Designing a helical minibinder for a DUF7793 protein

An arginine, with a long greasy stem and a positively charged tip, stands near the end of a helix in our target, a DUF7793 domain-containing protein from Bacteroidota. Nothing here is measured in a lab: the structures are computed, and each effect is judged by how the predicted interface scores.

The target: MRSLELKACHIDLLEGDIAHVHFRDGHLVTPEEVHLMFEAIAAERGGRKVLLLVSVGEGTTMTGEARTYASSPESNAYVAADAIIVRDFSHNLAANVFVRHNKPTRPIQMFGDKASAVEWLTQHHDLIDPHDAHRVRLHRSYVAADQCSGAGRC

The starting binder, 81 residues long: NSKKREYIRELAKEFLAFYEDLLRENEARRDDPDVRELRRLANEYRGAIRDYERTGSEAAIQELKRLIKRLNEVQDRIEAQ

Modelled complex:
Amino acid sequence: MRSLELKACHIDLLEGDIAHVHFRDGHLVTPEEVHLMFEAIAAERGGRKVLLLVSVGEGTTMTGEARTYASSPESNAYVAADAIIVRDFSHNLAANVFVRHNKPTRPIQMFGDKASAVEWLTQHHDLIDPHDAHRVRLHRSYVAADQCSGAGRC
Amino acid sequence: NSKKREYIRELAKEFLAFYEDLLRENEARRDDPDVRELRRLANEYRGAIRDYERTGSEAAIQELKRLIKRLNEVQDRIEAQ
Repeated sequence: MRSLELKACHIDLLEGDIAHVHFRDGHLVTPEEVHLMFEAIAAERGGRKVLLLVSVGEGTTMTGEARTYASSPESNAYVAADAIIVRDFSHNLAANVFVRHNKPTRPIQMFGDKASAVEWLTQHHDLIDPHDAHRVRLHRSYVAADQCSGAGRC
Repeated sequence: NSKKREYIRELAKEFLAFYEDLLRENEARRDDPDVRELRRLANEYRGAIRDYERTGSEAAIQELKRLIKRLNEVQDRIEAQ
């Protein structure tokens, strides 16, 4: 199992193309931190999308701008489906705002436990196309003259 | 704690604002039963936010949860049309 440590979160790369992101206790998650998380996962995955399992530490909050970015069309390049573990009302409410208001165009669901979330994510594994990961890398190469589009994303 | 309570308050108000926008977008259909129900639930939800602001109680949280579930259901019906 591959693990990554970022300022805002701990990331475990699990079997079945699942990335488990745990946001640290007492943190304010910003759009830049969401982007850094996506880029770190993509770098380890060779540009392939993941099935994202999200858990949130105690007292951690997320800015509205971070939710907007995480639900944006741009985010669909990184994530094929999200399972959000909700443990208390603040997490449940934030997840409801995300699902209902921001309305990302990919499958997203809330769960009370990790096992149910992983099972649901596995059912969406067909959204991870091995050819898309290869094609995404080739596509970036075709467009790579743009210095802001590669692994060193601006 | 007061940071968590403020976060919940801000999120609850953001959620309410979204449904108020949905009501404005559906003003031409204000007599539709689902739009009427959305308006009723949004009004109840606004009151429940005020109750939570005053009390911070578990009972107020449970009422917010109940109303959010109902709002989600009505939104689904409106968007399916």

That arginine is Arg100, and the same stretch of the target presents Phe89, Leu93, Asn96 and Val97. The binder meets them with its first helix, which includes positions 4 to 21, and its third, which includes 61 to 79. Each mutant is made from the working design, the best so far, and compared with it. All swaps are in the binder.

1. What comes of K4L/A12S, when Lys4 forms a salt bridge with target Asp88 and Ala12 grazes target Leu93? The mutant scores above the start and becomes the working design, with both swaps kept. Leu4 only brushes target Ser90, Ser12 still grazes Leu93, and binder Leu11 gains target Val97. That extra packing may help, but neither swap can be credited alone.

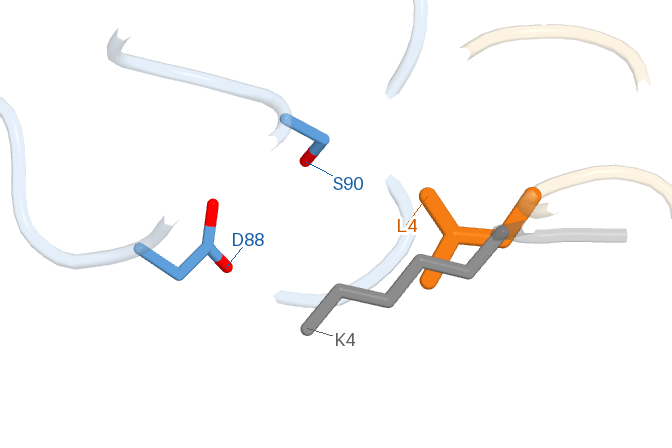
K4L near target Asp88 and Ser90, with the old side chain gray, the new one orange and target residues blue. Here and below, any dashes link polar atoms that lie close in one sampled model; the text counts only contacts that most of the models share.

2. Leu4 brushes target Ser90 and Ile61 rests on target Phe89, so what does L4F/I61N do? Predicted binding is weaker. Phe4 spreads over the target's Gly59, Thr61 and Ser90, while Asn61 stays on Phe89. A polar amide may suit that ring poorly, though either swap could be responsible.

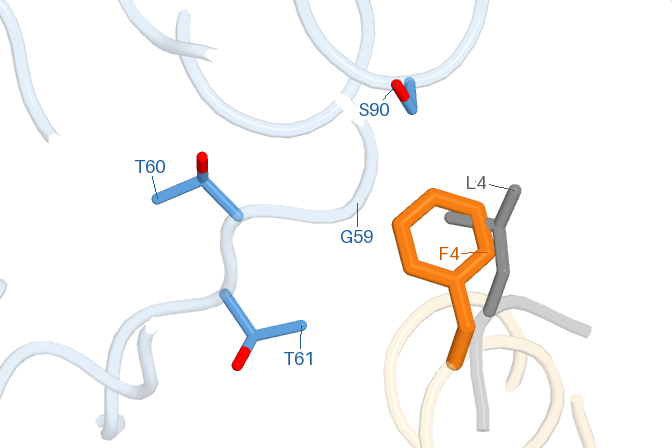
L4F with target Gly59, Thr60, Thr61 and Ser90.

3. How about Y7W/S12I, where Tyr7 lies on target Thr61 and hydrogen-bonds to the backbone of target Met62, and Ser12 skims Leu93? This mutant scores far below the working design. Trp7 keeps the bond and touches more of the target, but binder Leu11 loses Val97 and binder Ile68 loses Phe89. The added bulk perhaps disturbs packing elsewhere.

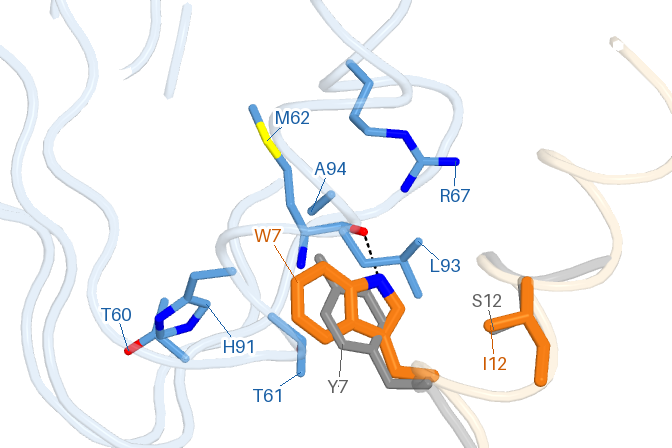
Y7W/S12I with target Thr61, Met62, His91, Leu93 and Ala94.

4. Does D21E matter, given that Asp21 has no steady contact with the target? The score is about level, and Asp21 stays. Glu21 finds no lasting partner either, so the extra carbon probably has nothing to act on.

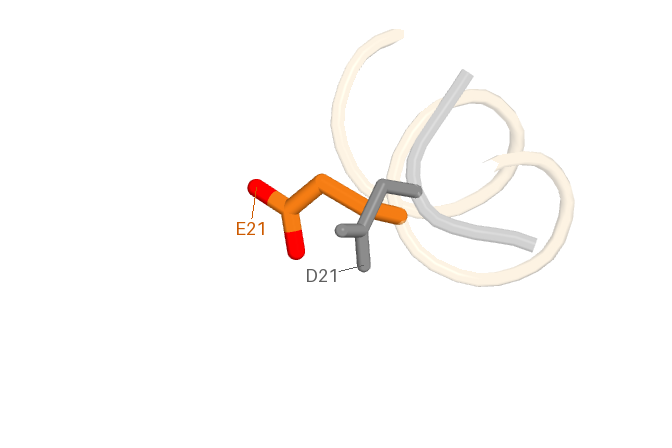
D21E, with no target residue close enough to draw.

5. What happens with L4E/Y7W, replacing the leucine by target Ser90 and the tyrosine on target Thr61? The pair is predicted to diminish binding. Trp7 again spreads out, and Glu4 hydrogen-bonds to Ser90 but sits close to target Asp88. Repulsion between the acids is plausible, though the tryptophan may share the blame.

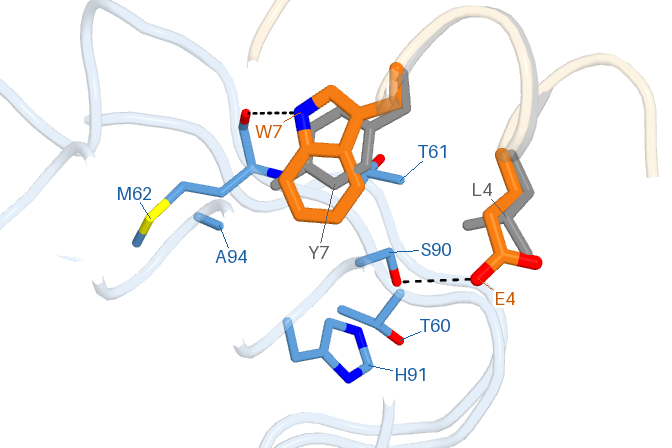
L4E/Y7W with target Thr61, Met62, Ser90, His91 and Ala94.

6. Leu11 packs against target Leu93, Ala94 and Val97, while Glu14 pairs with target Arg67, lies on Val97 and hydrogen-bonds to target His101; how does L11E/E14Q fare? It is predicted to bind far worse, and the binder has no reliable placement. Putting a charge on a hydrophobic patch and removing a salt bridge could each be costly.

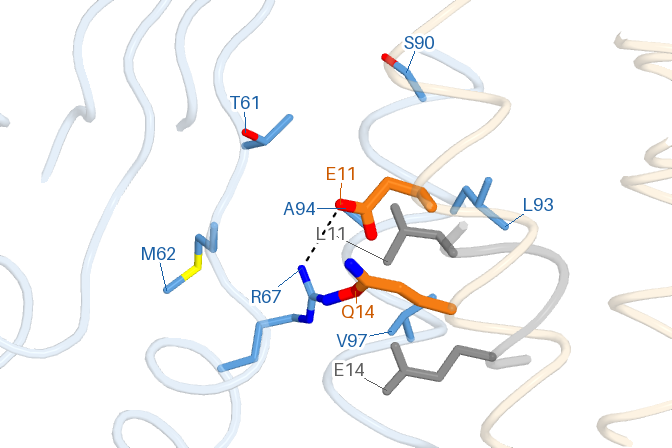
L11E/E14Q with target Arg67, Leu93, Ala94 and Val97.

7. On the third helix, Asn72 hydrogen-bonds to target Asn96 and leans on Arg100, so what follows from N72E? Predicted binding weakens. Glu72 forms a salt bridge with Arg100, but the Asn96 bond goes, as do the bridges from binder Asp76 to Arg100 and binder Glu79 to target Lys103. The new acid may compete with an existing partner.

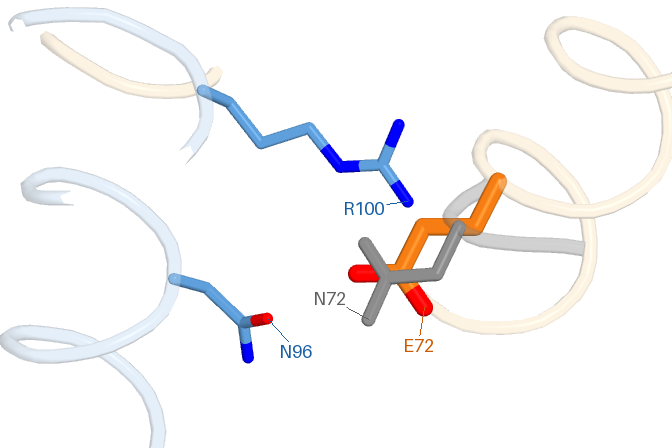
N72E with target Asn96 and Arg100.

8. And Y7W/Q75E, with Tyr7 on the target's Thr61 loop and Gln75 hydrogen-bonded to Arg100? It scores below the working design. Glu75 makes a salt bridge to Arg100 and Trp7 broadens its footprint, yet binder Leu11 and Glu14 both leave Val97. Three mutants with Trp7 have now lost ground, which casts suspicion on it, though it never appears alone.

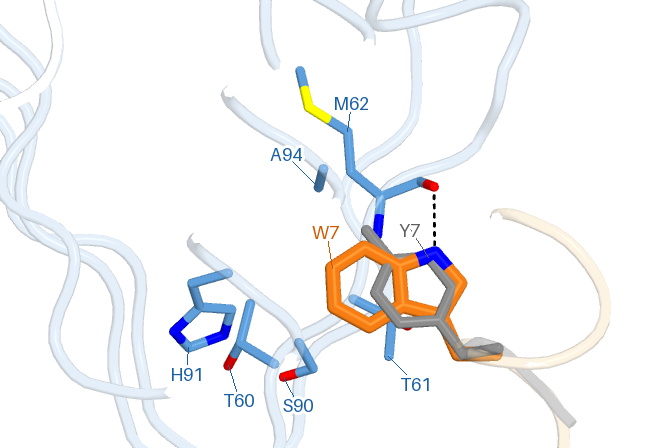
Y7W with target Thr61, Met62, Ser90, His91 and Ala94.

9. Phe15 lies across target Asn96, Val97 and Arg100; what does F15I change? The swap is predicted to diminish binding. Ile15 touches Val97 and His101, while binder Leu11 loses Val97 and binder Glu14 loses its bond to His101. Isoleucine branches right beside the backbone, which may fit awkwardly between these helices.

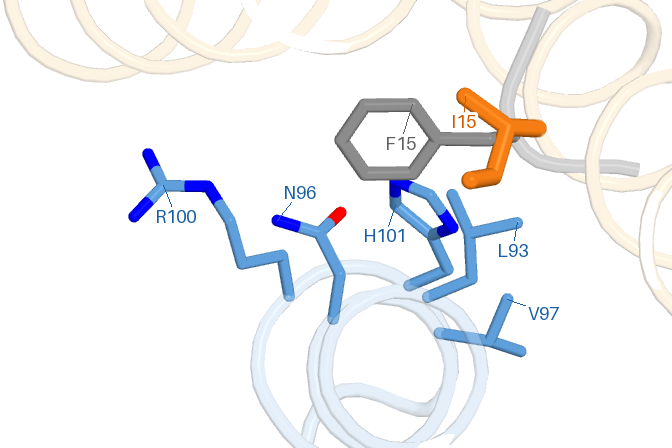
F15I with target Asn96, Val97, Arg100 and His101.

10. What does L4W do where leucine only just reaches target Ser90? Predicted binding is much weaker. Trp4 packs on Ser90, and binder Phe15 loses Arg100. Together with the Phe4 mutant, this suggests that large rings sit poorly here, though the contacts hardly explain so large a drop.

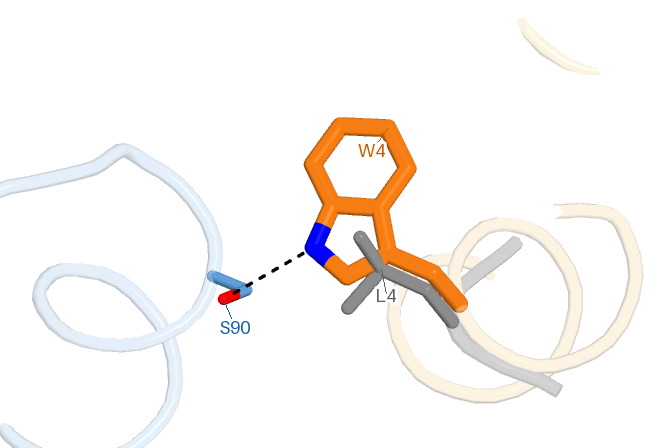
L4W with target Ser90.

11. With Ser12 at the edge of target Leu93 and Phe15 over Asn96, Val97 and Arg100, where does S12W/F15V land? It scores far below the working design and yields no trustworthy pose. Valine branches as isoleucine does, and tryptophan may crowd position 12, but the effects cannot be separated.

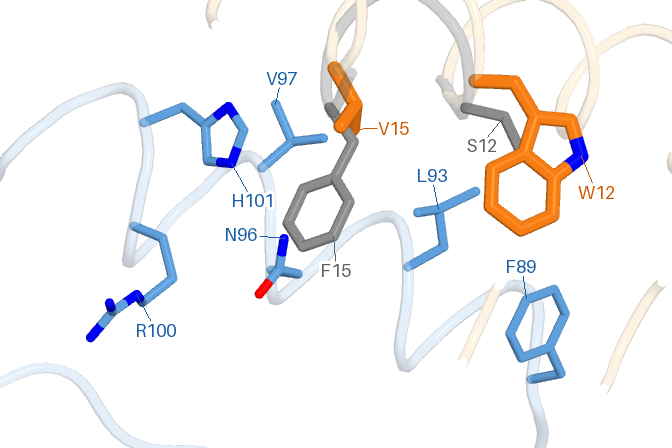
S12W/F15V with target Phe89, Leu93, Asn96, Val97 and Arg100.

12. Glu14 reaches target Arg67, Val97 and His101, so how does E14D, one carbon shorter, compare? It is predicted to bind worse. Asp14 keeps the Arg67 bridge but lets go of the other two, and binder Leu11 loses Val97. Length seems to matter even when the charge is preserved.

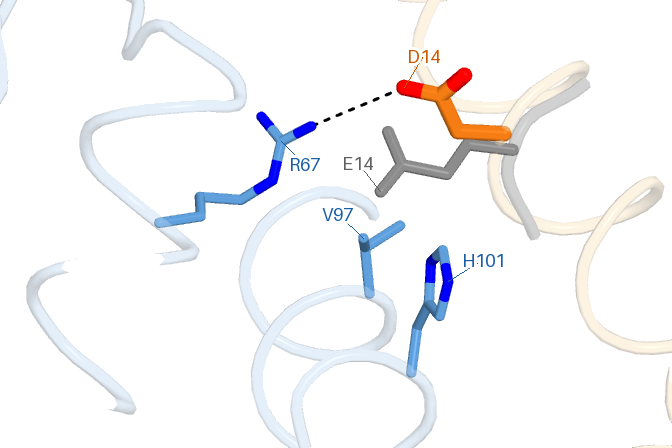
E14D with target Arg67, Val97 and His101.

13. What about E14N, a neutral amide in place of that same acid? This too scores below the working design. Asn14 makes only glancing contact with target Arg67 and His101. Both shorter residues give up Val97, so glutamate's reach is probably part of its value.

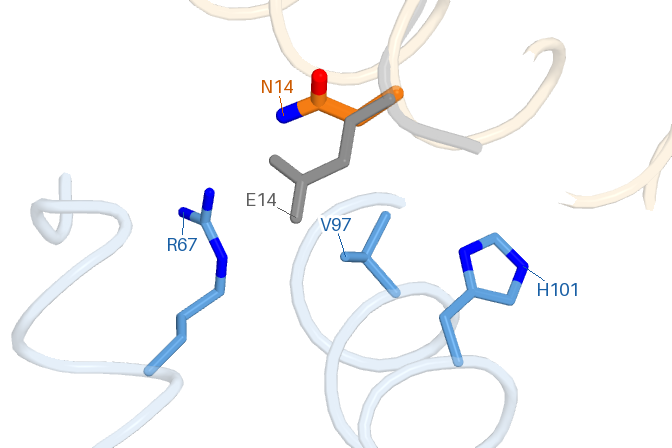
E14N with target Arg67, Val97 and His101.

14. Leu11 covers target Leu93, Ala94 and Val97; what is the effect of L11V? Predicted binding is far weaker. Val11 holds only Leu93, and binder Glu14 comes away from His101. Being hydrophobic is apparently not enough: the side chain must be long enough to cover the patch.

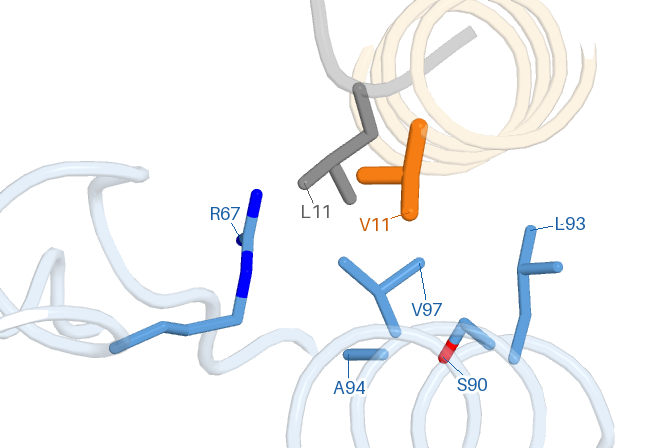
L11V with target Leu93, Ala94 and Val97.

15. How does Y7L/N72W perform, given Tyr7's bond to the target's Met62 backbone and Asn72's to target Asn96? It scores far below the working design, with no dependable bound arrangement. Leucine's side chain cannot hydrogen-bond and tryptophan is much bulkier than asparagine, so either end of the interface may be disrupted.

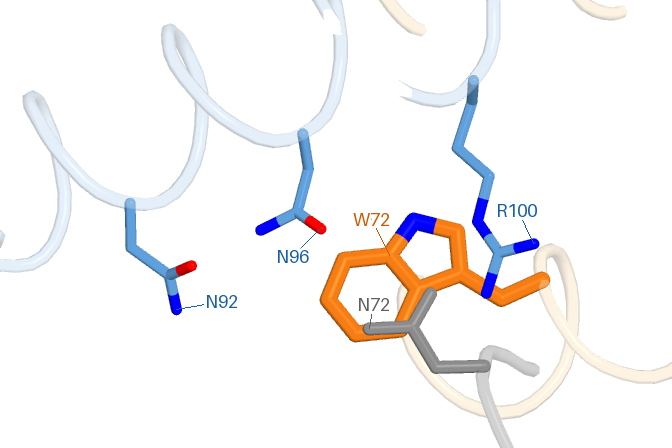
N72W with target Asn92, Asn96 and Arg100.

16. What does N72D bring, keeping the shape of the residue that meets target Asn96 and Arg100 but adding charge? It is predicted to diminish binding greatly. Asp72 bridges to Arg100 but drops Asn96, and binder Phe15 loses Arg100. Both acids tried here forfeit the Asn96 bond, suggesting that the amide, which can donate as well as accept hydrogen bonds, fits better.

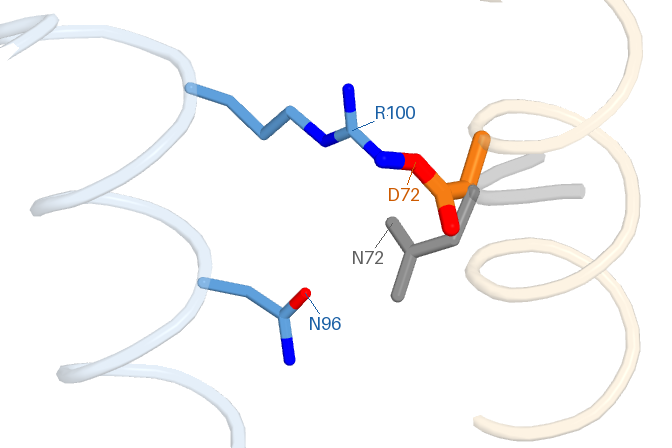
N72D with target Asn96 and Arg100.

17. And N72D/E79P, which replaces that asparagine along with the glutamate paired with target Lys103? The mutant is predicted to bind worse, though the drop is smaller than for N72D alone. Asp72 again bridges to Arg100, binder Asp76 loses its own bridge, and Pro79 has no steady partner. The contacts do not explain the milder loss.

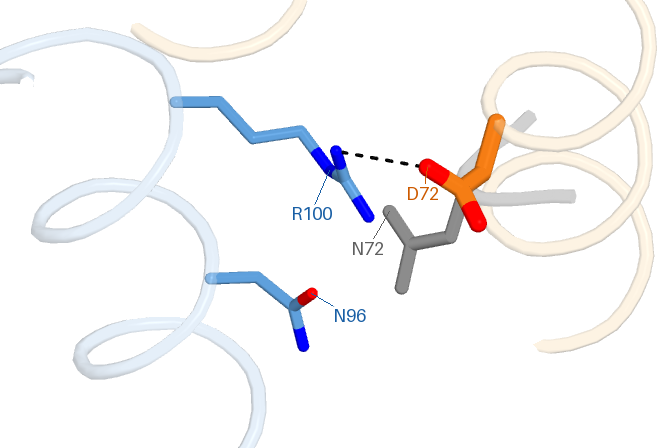
N72D with target Asn96 and Arg100.

18. What does F15M do in place of the ring spanning target Asn96, Val97 and Arg100? It is predicted to boost binding and joins the working design. Met15 packs only on Val97, while binder Ile8 gains target Leu93 and binder Gln75 bonds to the Arg100 backbone. Flexible and unbranched, methionine may let the helices settle in a way that phenylalanine and isoleucine do not.

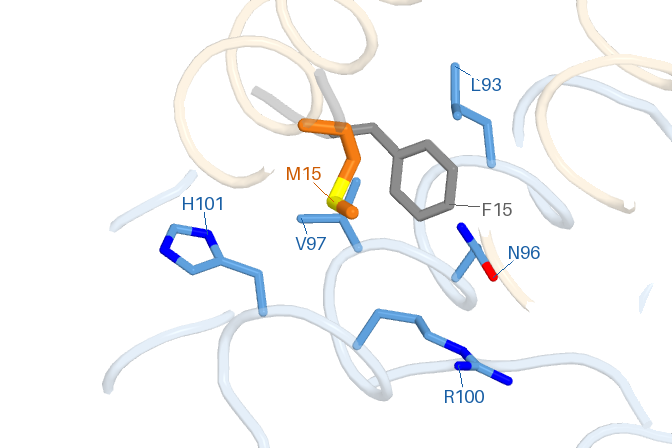
F15M with target Leu93, Asn96, Val97, Arg100 and His101.

The best design overall carries K4L/A12S/F15M, scores far above the start and has a confidently predicted interface.

Its sequence: NSKLREYIRELSKEMLAFYEDLLRENEARRDDPDVRELRRLANEYRGAIRDYERTGSEAAIQELKRLIKRLNEVQDRIEAQ

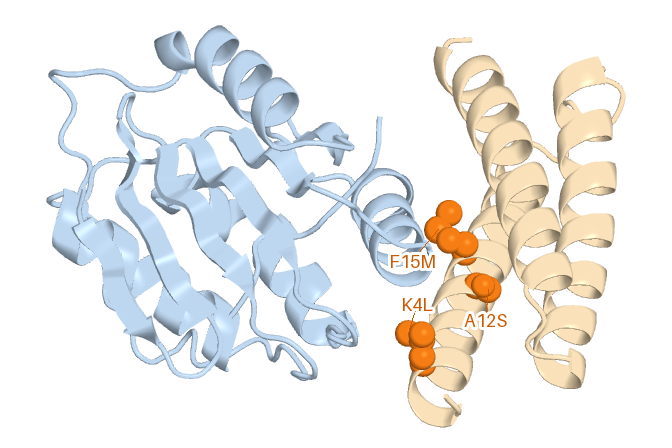
The final complex, with the target pale blue, the binder pale orange and side chains that differ from the start as orange spheres.

So what does this target want? On the binder's first helix, the predictions favor leucine at 11 to cover the target's Leu93, Ala94 and Val97, glutamate at 14 to reach Arg67 and His101, and flexible methionine at 15 against Val97. Leu4, Tyr7 and Ser12 are worth keeping, though swaps at 7 and 12 only come in pairs. On the third helix, they favor asparagine at 72, between target Asn96 and Arg100. Binder Ile61, Leu64, Lys65 and Ile68 surround target Phe89, and binder Gln75 and Asp76 engage Arg100, but none of these is tested alone.

The predictions argue against shortening 11 or 14, branching beside the backbone at 15, acids at 72, and large rings at 4, with tryptophan at 7 also suspect. An added contact or salt bridge is no guarantee of a better design, so check what each swap costs the rest of the interface.